# Editing a nanobody against the exodeoxyribonuclease 7 small subunit

Our target was the exodeoxyribonuclease 7 small subunit from Lachnospiraceae.

Target sequence: MIMDKEMSIEEAMQELTAVMEQLEEPSRPLEDSFTLYTRGMELVKLCNEKIDMVEKKLIVLNNEDPVR

Starting nanobody sequence: QVQLVESGGGSVQAGGSLRLSCAASGQTFGITAMGWFRQAPGKEREGVAALRTFTGITYYADSVKGRFTVSLDNAKNTVYLQMNSLKPEDTALYYCAALVFIVDDDGNGRDVDYWGQGTQVTVSA

Folding the sequences together gives this model.
């Protein structure tokens, strides 16, 4: 993907917050609201995946001798 | 479903300035990022500057930081690249790109990128 810069967890949380704020717009067309909702769910999934990656790295560090 | 039209390219002497524009039309609601890429003869295409549209967060290649500025006019769905202190090394074909989040009929979201045709920037010594 051309815009392949990976979002940090902080950037993903900021976008999720912005998406949630936009979902509160009362006059938004239903199709746009569904797009926003789906984007929000994808951002939650991304955040969970990044948390899982950090957890896996901590497990690896604990299992490897840091002196090596 | 998104069309991108670039403008503003041309020739300029080193030290000069140019402003590129890229107007998006069509189903623009789903755009999540817009940005600029360039390709010089004999080189690979590289990212220059980009902007996340929900948050306004910007990114720049190290080679253009402090000289180039990306900005967005949401009302016109238009992204700009202000290029100052231009160098001969900035000579390239500049492309606008947009990342679009699309939800299909099954409710699945995916990212799709769209590209403009490019606008030439030539910087002479």
């Amino acid at each position: 993907m051309i815009m392949d810069k990976e979002m940090s967890i902080e950037e993903a949380m900021q976008e999720l917050t912005a998406v949630m704020e936009q979902l509160e717009e009362p006059s938004r067309p239903l199709e746009d609201s569904f797009t926003l909702y789906t984007r929000g769910m994808e951002l939650v999934k991304l955040c969970n995946e990044k948390i899982d990656m950090v957890e896996k790295k901590l497990i690896v560090l604990n299992n490897e001798d840091p002196v090596r | 479903q998104v069309q991108l039209v670039e403008s503003g390219g041309g020739s300029v002497q080193a030290g000069g300035s140019l402003r590129l524009s890229c107007a998006a039309s069509g189903q623009t609601f789903g755009i999540t990022a817009m940005g600029w890429f360039r390709q010089a003869p004999g080189k690979e295409r590289e990212g220059v500057a980009a902007l996340r549209t929900f948050t306004g967060i910007t990114y720049y290649a190290d080679s253009v930081k402090g000289r180039f500025t990306v900005s967005l006019d949401n009302a016109k769905n238009t992204v700009y690249l202000q290029m100052n202190s231009l160098k001969p090394e900035d000579t390239a074909l500049y492309y606008c790109a947009a990342l679009v989040f699309i939800v299909d009929d099954d409710g699945n979201g995916r990212d799709v990128d769209y590209w403009g045709q490019g606008t030439q920037v030539t910087v002479s010594a």

All the structures and effects that follow were predicted by computer, and none was checked at the bench.

## CDR1 and CDR2 against the target's helices

We began in CDR1 with p.Thr32Asp, numbering sequentially along the chain. It was computed to be highly unfavorable. The binder's threonine had rested against target Arg39, so you might have expected an aspartate to make a salt bridge there. Instead, the variant could not be placed on the target with any confidence. A nearby opposite charge was evidently not enough, and the starting design remained the current lead.

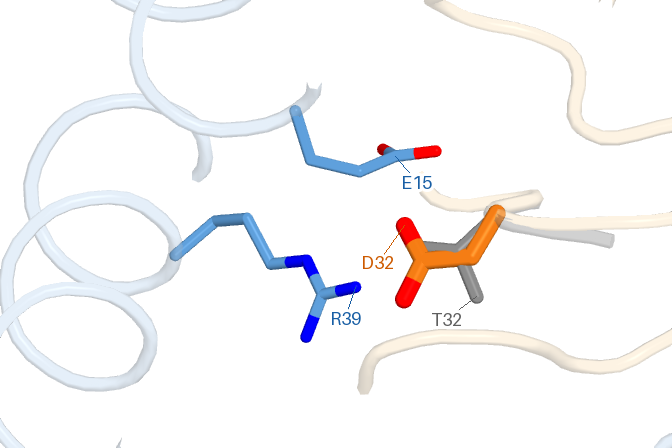
The p.Thr32Asp edit beside target Glu15 and Arg39, with the old side chain in gray, the new one in orange and target residues in blue. Each close-up shows one of several predicted models, with close polar atoms joined by dashes; only those that persist from model to model count as bonds in the text.

The next step, p.Thr55Asp in CDR2, sent computed binding sharply down. The binder's Thr55 had lain against target Gln14 and Glu15, and with aspartate no reliable arrangement of the complex emerged. Repulsion from Glu15 was a plausible cause, though only an inference from where the threonine had been.

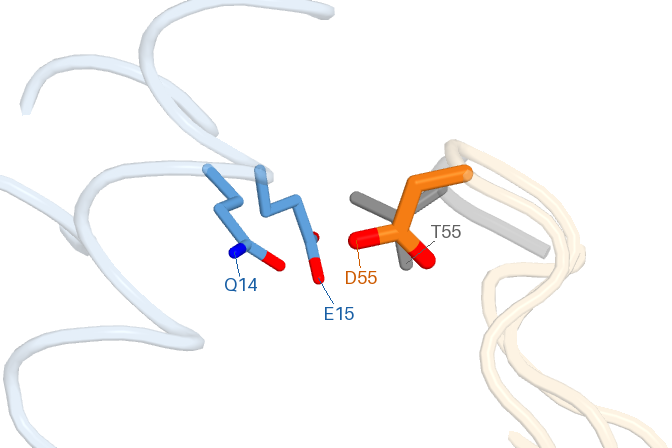
The p.Thr55Asp variant laid onto the earlier design's pose, with target Gln14 and Glu15.

Back in CDR1, p.Thr32Asn was predicted to diminish binding. Where threonine had met target Arg39, asparagine left the binder's placement uncertain. Notice that this side chain was neutral, so charge alone could not explain both results at this position. Threonine's compact, branched shape may have mattered.

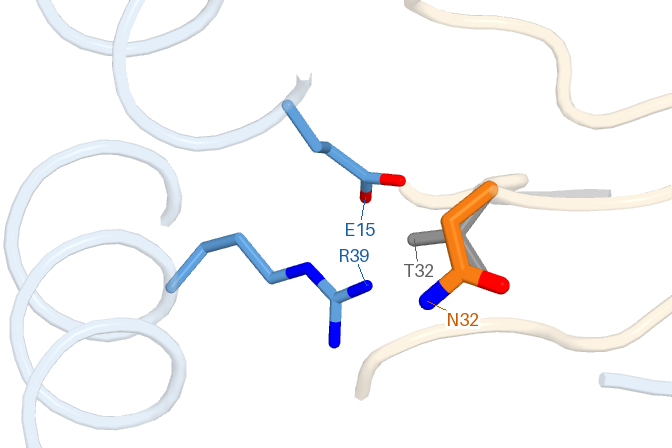
The p.Thr32Asn edit, shown with target Glu15 and Arg39.

## The base of CDR3 and the target's N-terminus

Then came p.Leu99Lys in CDR3, and computed binding went up. Leucine had leaned on Met3 in the target's N-terminal loop. Lysine kept that contact and added a salt bridge to target Asp4, probably benefiting from a hydrocarbon stem suited to methionine and a charged tip suited to aspartate.

The surroundings shifted too. Among other changes, binder Ala97 reached target Met3, binder Asp113 came near the like-charged target Asp4, and target Arg39 lost its salt bridge with binder Asp111 and its close contact with binder Thr32. This variant became the current lead.

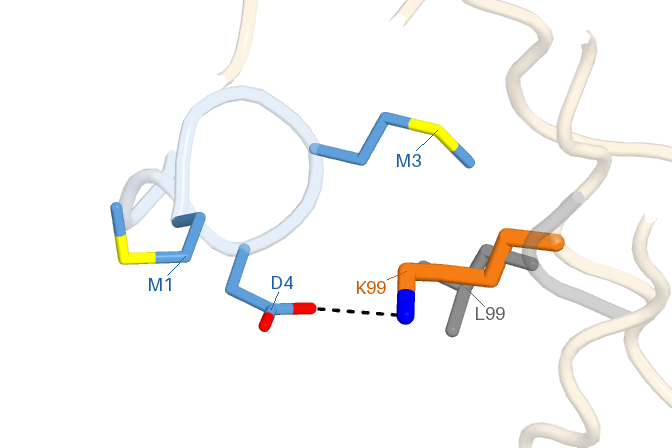
The p.Leu99Lys edit among target Met1, Met3 and Asp4.

Next door, p.Ala98Phe was predicted to be harmless, with no real gain either. Alanine had only grazed target Met3, and the much larger phenylalanine did no more. The added bulk apparently offered the target no useful surface, and the edit was not kept.

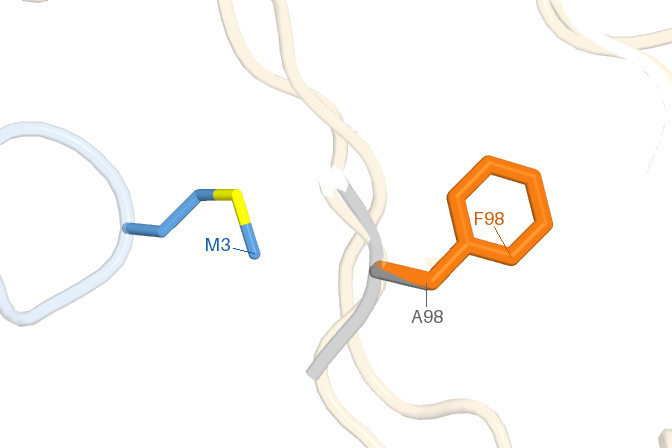
The p.Ala98Phe edit near target Met3.

## Polar and charged groups along the helices

In CDR1, p.Phe29Tyr was computed to be unfavorable. Phenylalanine had nestled among target Arg28, Asp32, Thr35 and Leu36. Tyrosine stayed with Asp32 and Thr35 and hydrogen-bonded to target Glu31, but it left Arg28 and Leu36. The new polar bond seemed a poor trade for the lost packing, particularly against the hydrophobic leucine.

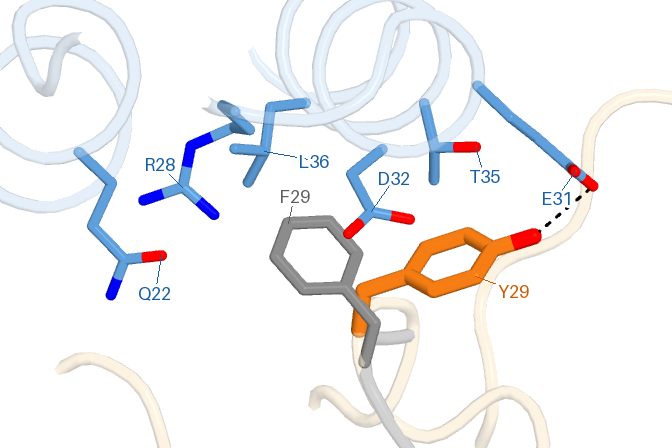
The p.Phe29Tyr edit with target Gln22, Arg28, Glu31, Asp32, Thr35 and Leu36.

With p.Tyr59Arg in CDR2, computed binding went down. Tyrosine had lain against target Ile2 and Lys5 while hydrogen-bonding to target Glu11; arginine offered only a salt bridge to Glu11. Elsewhere, binder Arg52 swapped its hydrogen bond to the target's Lys5 backbone for a salt bridge with target Glu15. The new charge pairs apparently could not replace the ring's packing and that backbone bond.

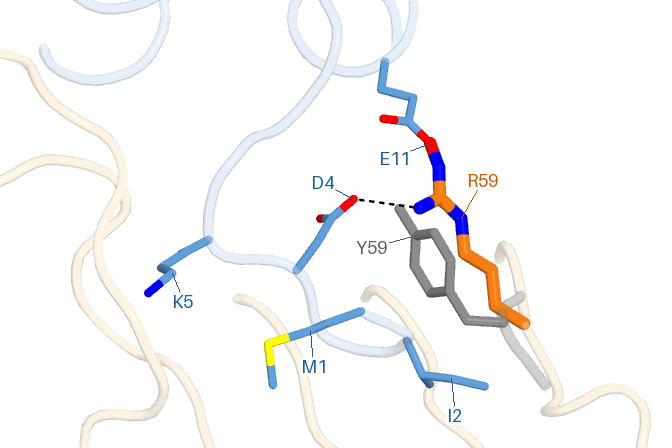
The p.Tyr59Arg edit with target Met1, Ile2, Asp4, Lys5 and Glu11.

A charge reversal in CDR3, p.Asp111Arg, was predicted to be harmful. In the current lead, the aspartate only brushed target Arg39. Arginine formed a salt bridge with target Glu42, but also brought its positive charge close to Arg39. That repulsion may have outweighed the attraction, which is a reason to look at every charged neighbor of a site.

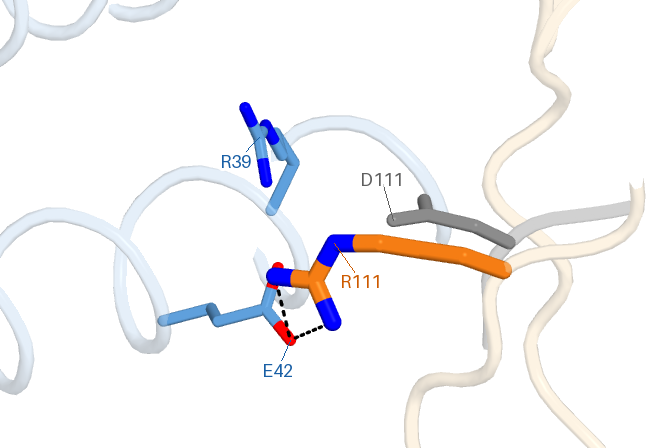
The p.Asp111Arg edit near target Arg39 and Glu42.

## Around the target's Met3 and Phe34

The following step, p.Ala33Met in CDR1, was predicted to boost binding. Alanine by then scarcely reached target Met3, whereas methionine settled against it. A longer, flexible, nonpolar side chain probably filled space that the methyl group had left open. The current lead now carried Met33 along with Lys99.

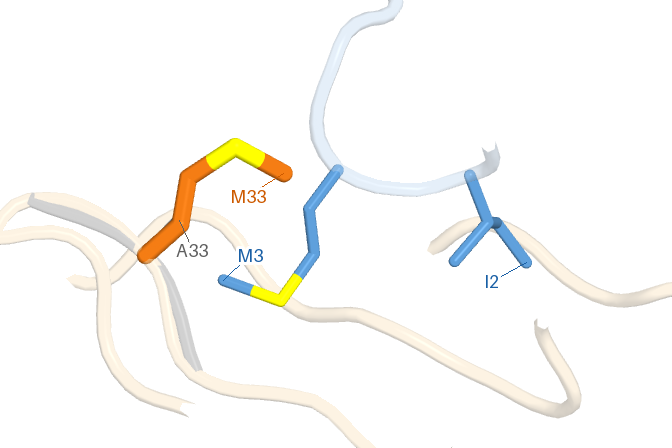
The p.Ala33Met edit beside target Ile2 and Met3.

Out in CDR3, p.Gly107Asn left computed binding about where it was. Glycine had skimmed target Thr38, and asparagine lay against target Phe34 instead. A polar amide may have had little to gain from that hydrophobic ring, and the current lead kept its glycine.

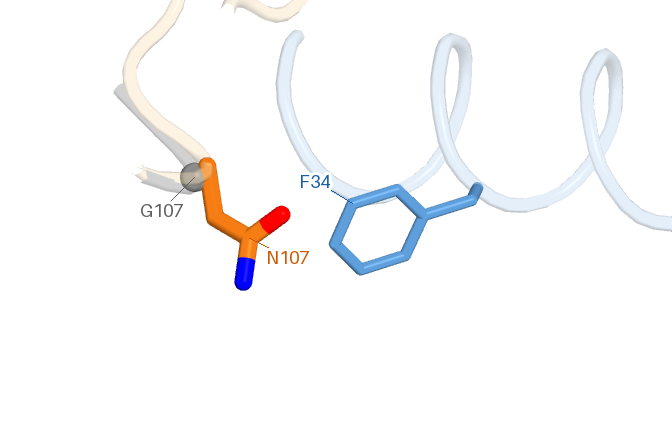
The p.Gly107Asn edit next to target Phe34.

## The CDR1 and CDR2 face, from helices to N-terminal loop

Next was p.Thr32Tyr in CDR1, which was predicted to diminish binding greatly. Threonine now made only glancing contact with target Arg39, while tyrosine pressed against it, and binder Asp113 no longer sat close to target Asp4. On paper those changes looked attractive, so the contacts did not explain the result. Threonine had now fared better than an acid, an amide and an aromatic ring.

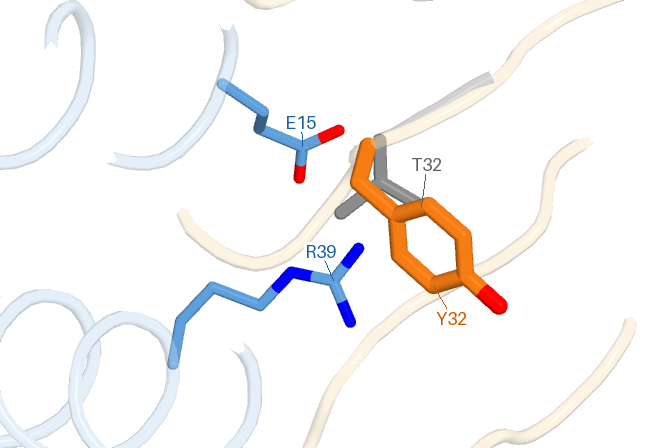
The p.Thr32Tyr edit alongside target Glu15 and Arg39.

In CDR2, p.Arg52Gly was computed to be strongly unfavorable. Arginine had hydrogen-bonded to the backbone of target Lys5 and rested on target Met7. Without it, the prediction gave no trustworthy placement of the binder. Glycine likely removed an anchor on the target's N-terminal loop, and it may also have loosened CDR2.

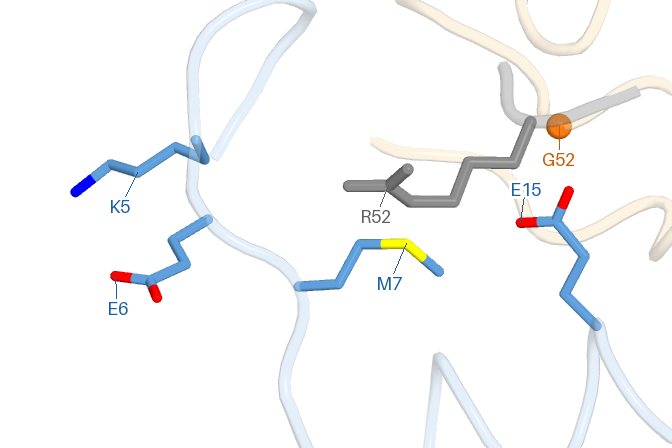
The p.Arg52Gly edit with target Lys5, Glu6, Met7 and Glu15.

The CDR1 edit p.Phe29Leu was computed to be roughly neutral. Leucine held on to target Asp32 and Leu36 while giving up the ring's contacts with target Arg28 and Thr35. Although the edit was not carried forward, it suggested that a nonpolar side chain could serve here without being aromatic.

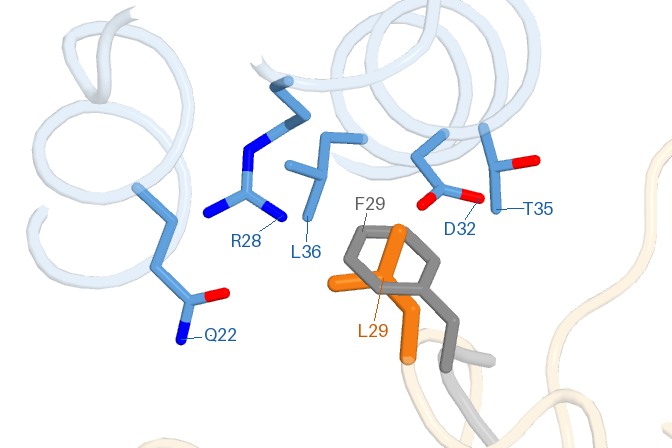
The p.Phe29Leu edit among target Gln22, Arg28, Asp32, Thr35 and Leu36.

After p.Ala50Lys in CDR2, computed binding went down steeply. Alanine had sat against target Ile2; lysine instead contacted target Met3 and hydrogen-bonded to its backbone. Around it, binder Tyr59 traded packing against target Ile2 for packing against target Glu11, binder Ile57 lost Glu11, and binder Ala97 lost Met3. A long, charged side chain seemed to have disrupted a snug hydrophobic patch.

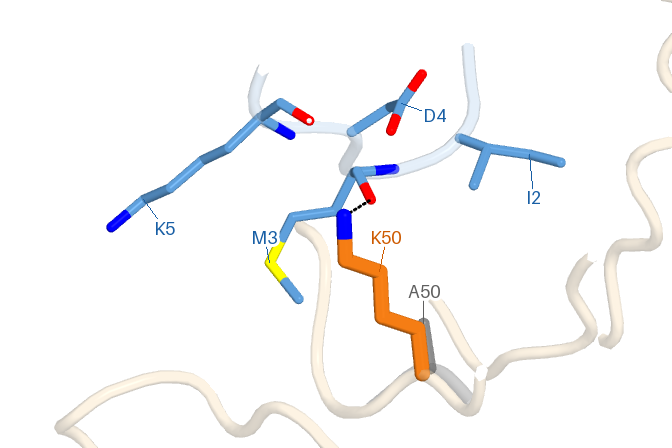
The p.Ala50Lys edit with target Ile2, Met3, Asp4 and Lys5.

We then came to p.Met33Tyr in CDR1, which was predicted to be harmful. Methionine had contacted target Met3, and tyrosine reached target Ile2 as well. But consider the neighbors: binder Phe37 and Ala50 lost Ile2, and binder Ala97 lost Met3. The rigid ring probably nudged the target's loop away from them, whereas methionine had extended alanine's reach without crowding the site.

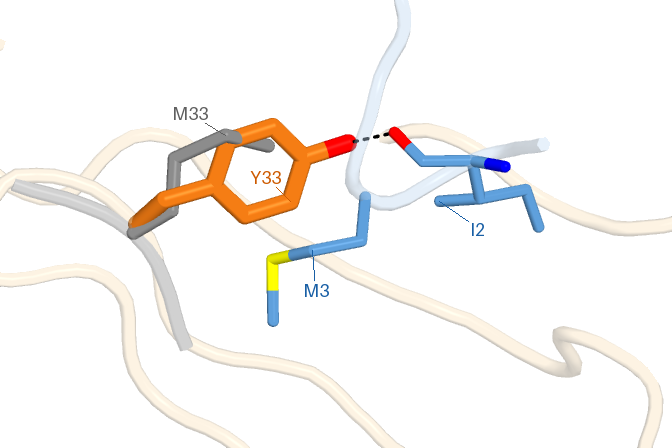
The p.Met33Tyr edit beside target Ile2 and Met3.

## The helical surface from target Asp32 to Glu42

In CDR3, p.Gly109Asp was predicted to be neither helpful nor harmful. Glycine had been just within reach of target Thr38 and Glu42. Aspartate made fuller contact with both, and binder Thr32 closed in on target Arg39, but the new negative charge sat near that of Glu42. Packing and repulsion may have cancelled out, and the current lead stayed as it was.

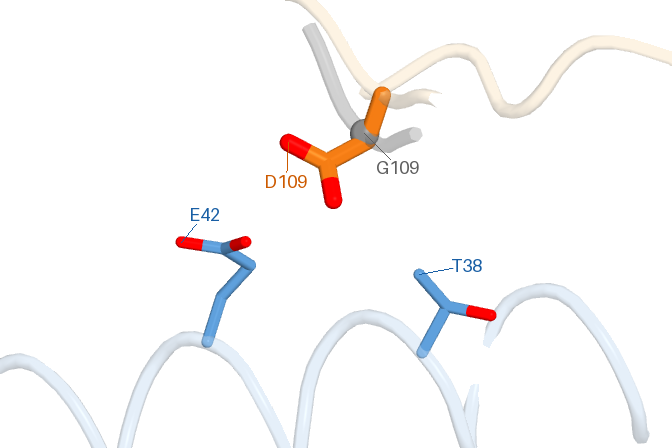
The p.Gly109Asp edit near target Thr38 and Glu42.

In CDR1, p.Phe29Ile was computed to be favorable. Isoleucine gave up phenylalanine's contact with target Arg28 but retained target Asp32, Thr35 and Leu36. Binder Thr32 also regained target Arg39, and binder Asp113 was no longer close to target Asp4.

Recall that tyrosine had lost target Leu36 and leucine had lost target Thr35. Isoleucine, branched close to the backbone, may have fitted against both more neatly than phenylalanine did, though the shifts elsewhere could have contributed. This variant became the current lead.

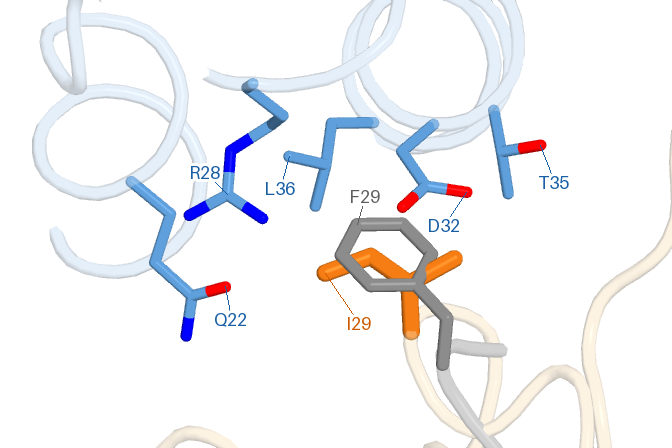
The p.Phe29Ile edit among target Gln22, Arg28, Asp32, Thr35 and Leu36.

## The interface as a whole

The best design overall combined p.Leu99Lys, p.Ala33Met and p.Phe29Ile. It was computed to be far more favorable than the starting nanobody, and its interface was predicted with confidence.

Final nanobody sequence: QVQLVESGGGSVQAGGSLRLSCAASGQTIGITMMGWFRQAPGKEREGVAALRTFTGITYYADSVKGRFTVSLDNAKNTVYLQMNSLKPEDTALYYCAAKVFIVDDDGNGRDVDYWGQGTQVTVSA

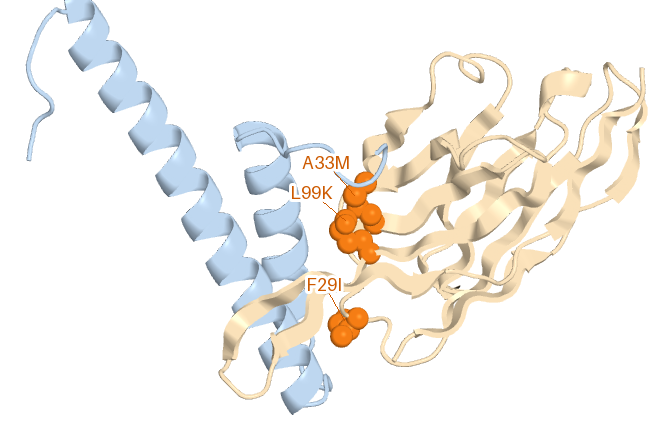
The whole final complex, with the target in pale blue, the binder in pale orange and the side chains changed by p.Phe29Ile, p.Ala33Met and p.Leu99Lys as orange spheres.

So what did this target want from a binder? At its N-terminal loop, the predictions favored a close nonpolar fit around Ile2 and Met3, supplied by the binder's flexible Met33, framework Phe37 and small Ala50 and Ala97. They also favored side chains that combined packing with a polar bond: binder Lys99 bridging to target Asp4, binder Arg52 holding the target's Lys5 backbone, and binder Tyr59 bonding to target Glu11.

Along the helices, the predictions favored a branched, nonpolar isoleucine at binder position 29, against target Thr35 and Leu36, with threonine retained at binder positions 32 and 55. The binder's hydrophobic Phe54, Ile57, Phe101 and Val103 covered much of the remaining helical surface, although no step tested alternatives to them.

The predictions argued against aspartate in place of either threonine, asparagine at binder position 32, tyrosine at 29, 32 or 33, lysine at 50, glycine at 52, and arginine at 59 or 111. Above all, they favored side chains that fitted among their neighbors, because a new hydrogen bond or salt bridge often failed to make up for disturbed hydrophobic packing.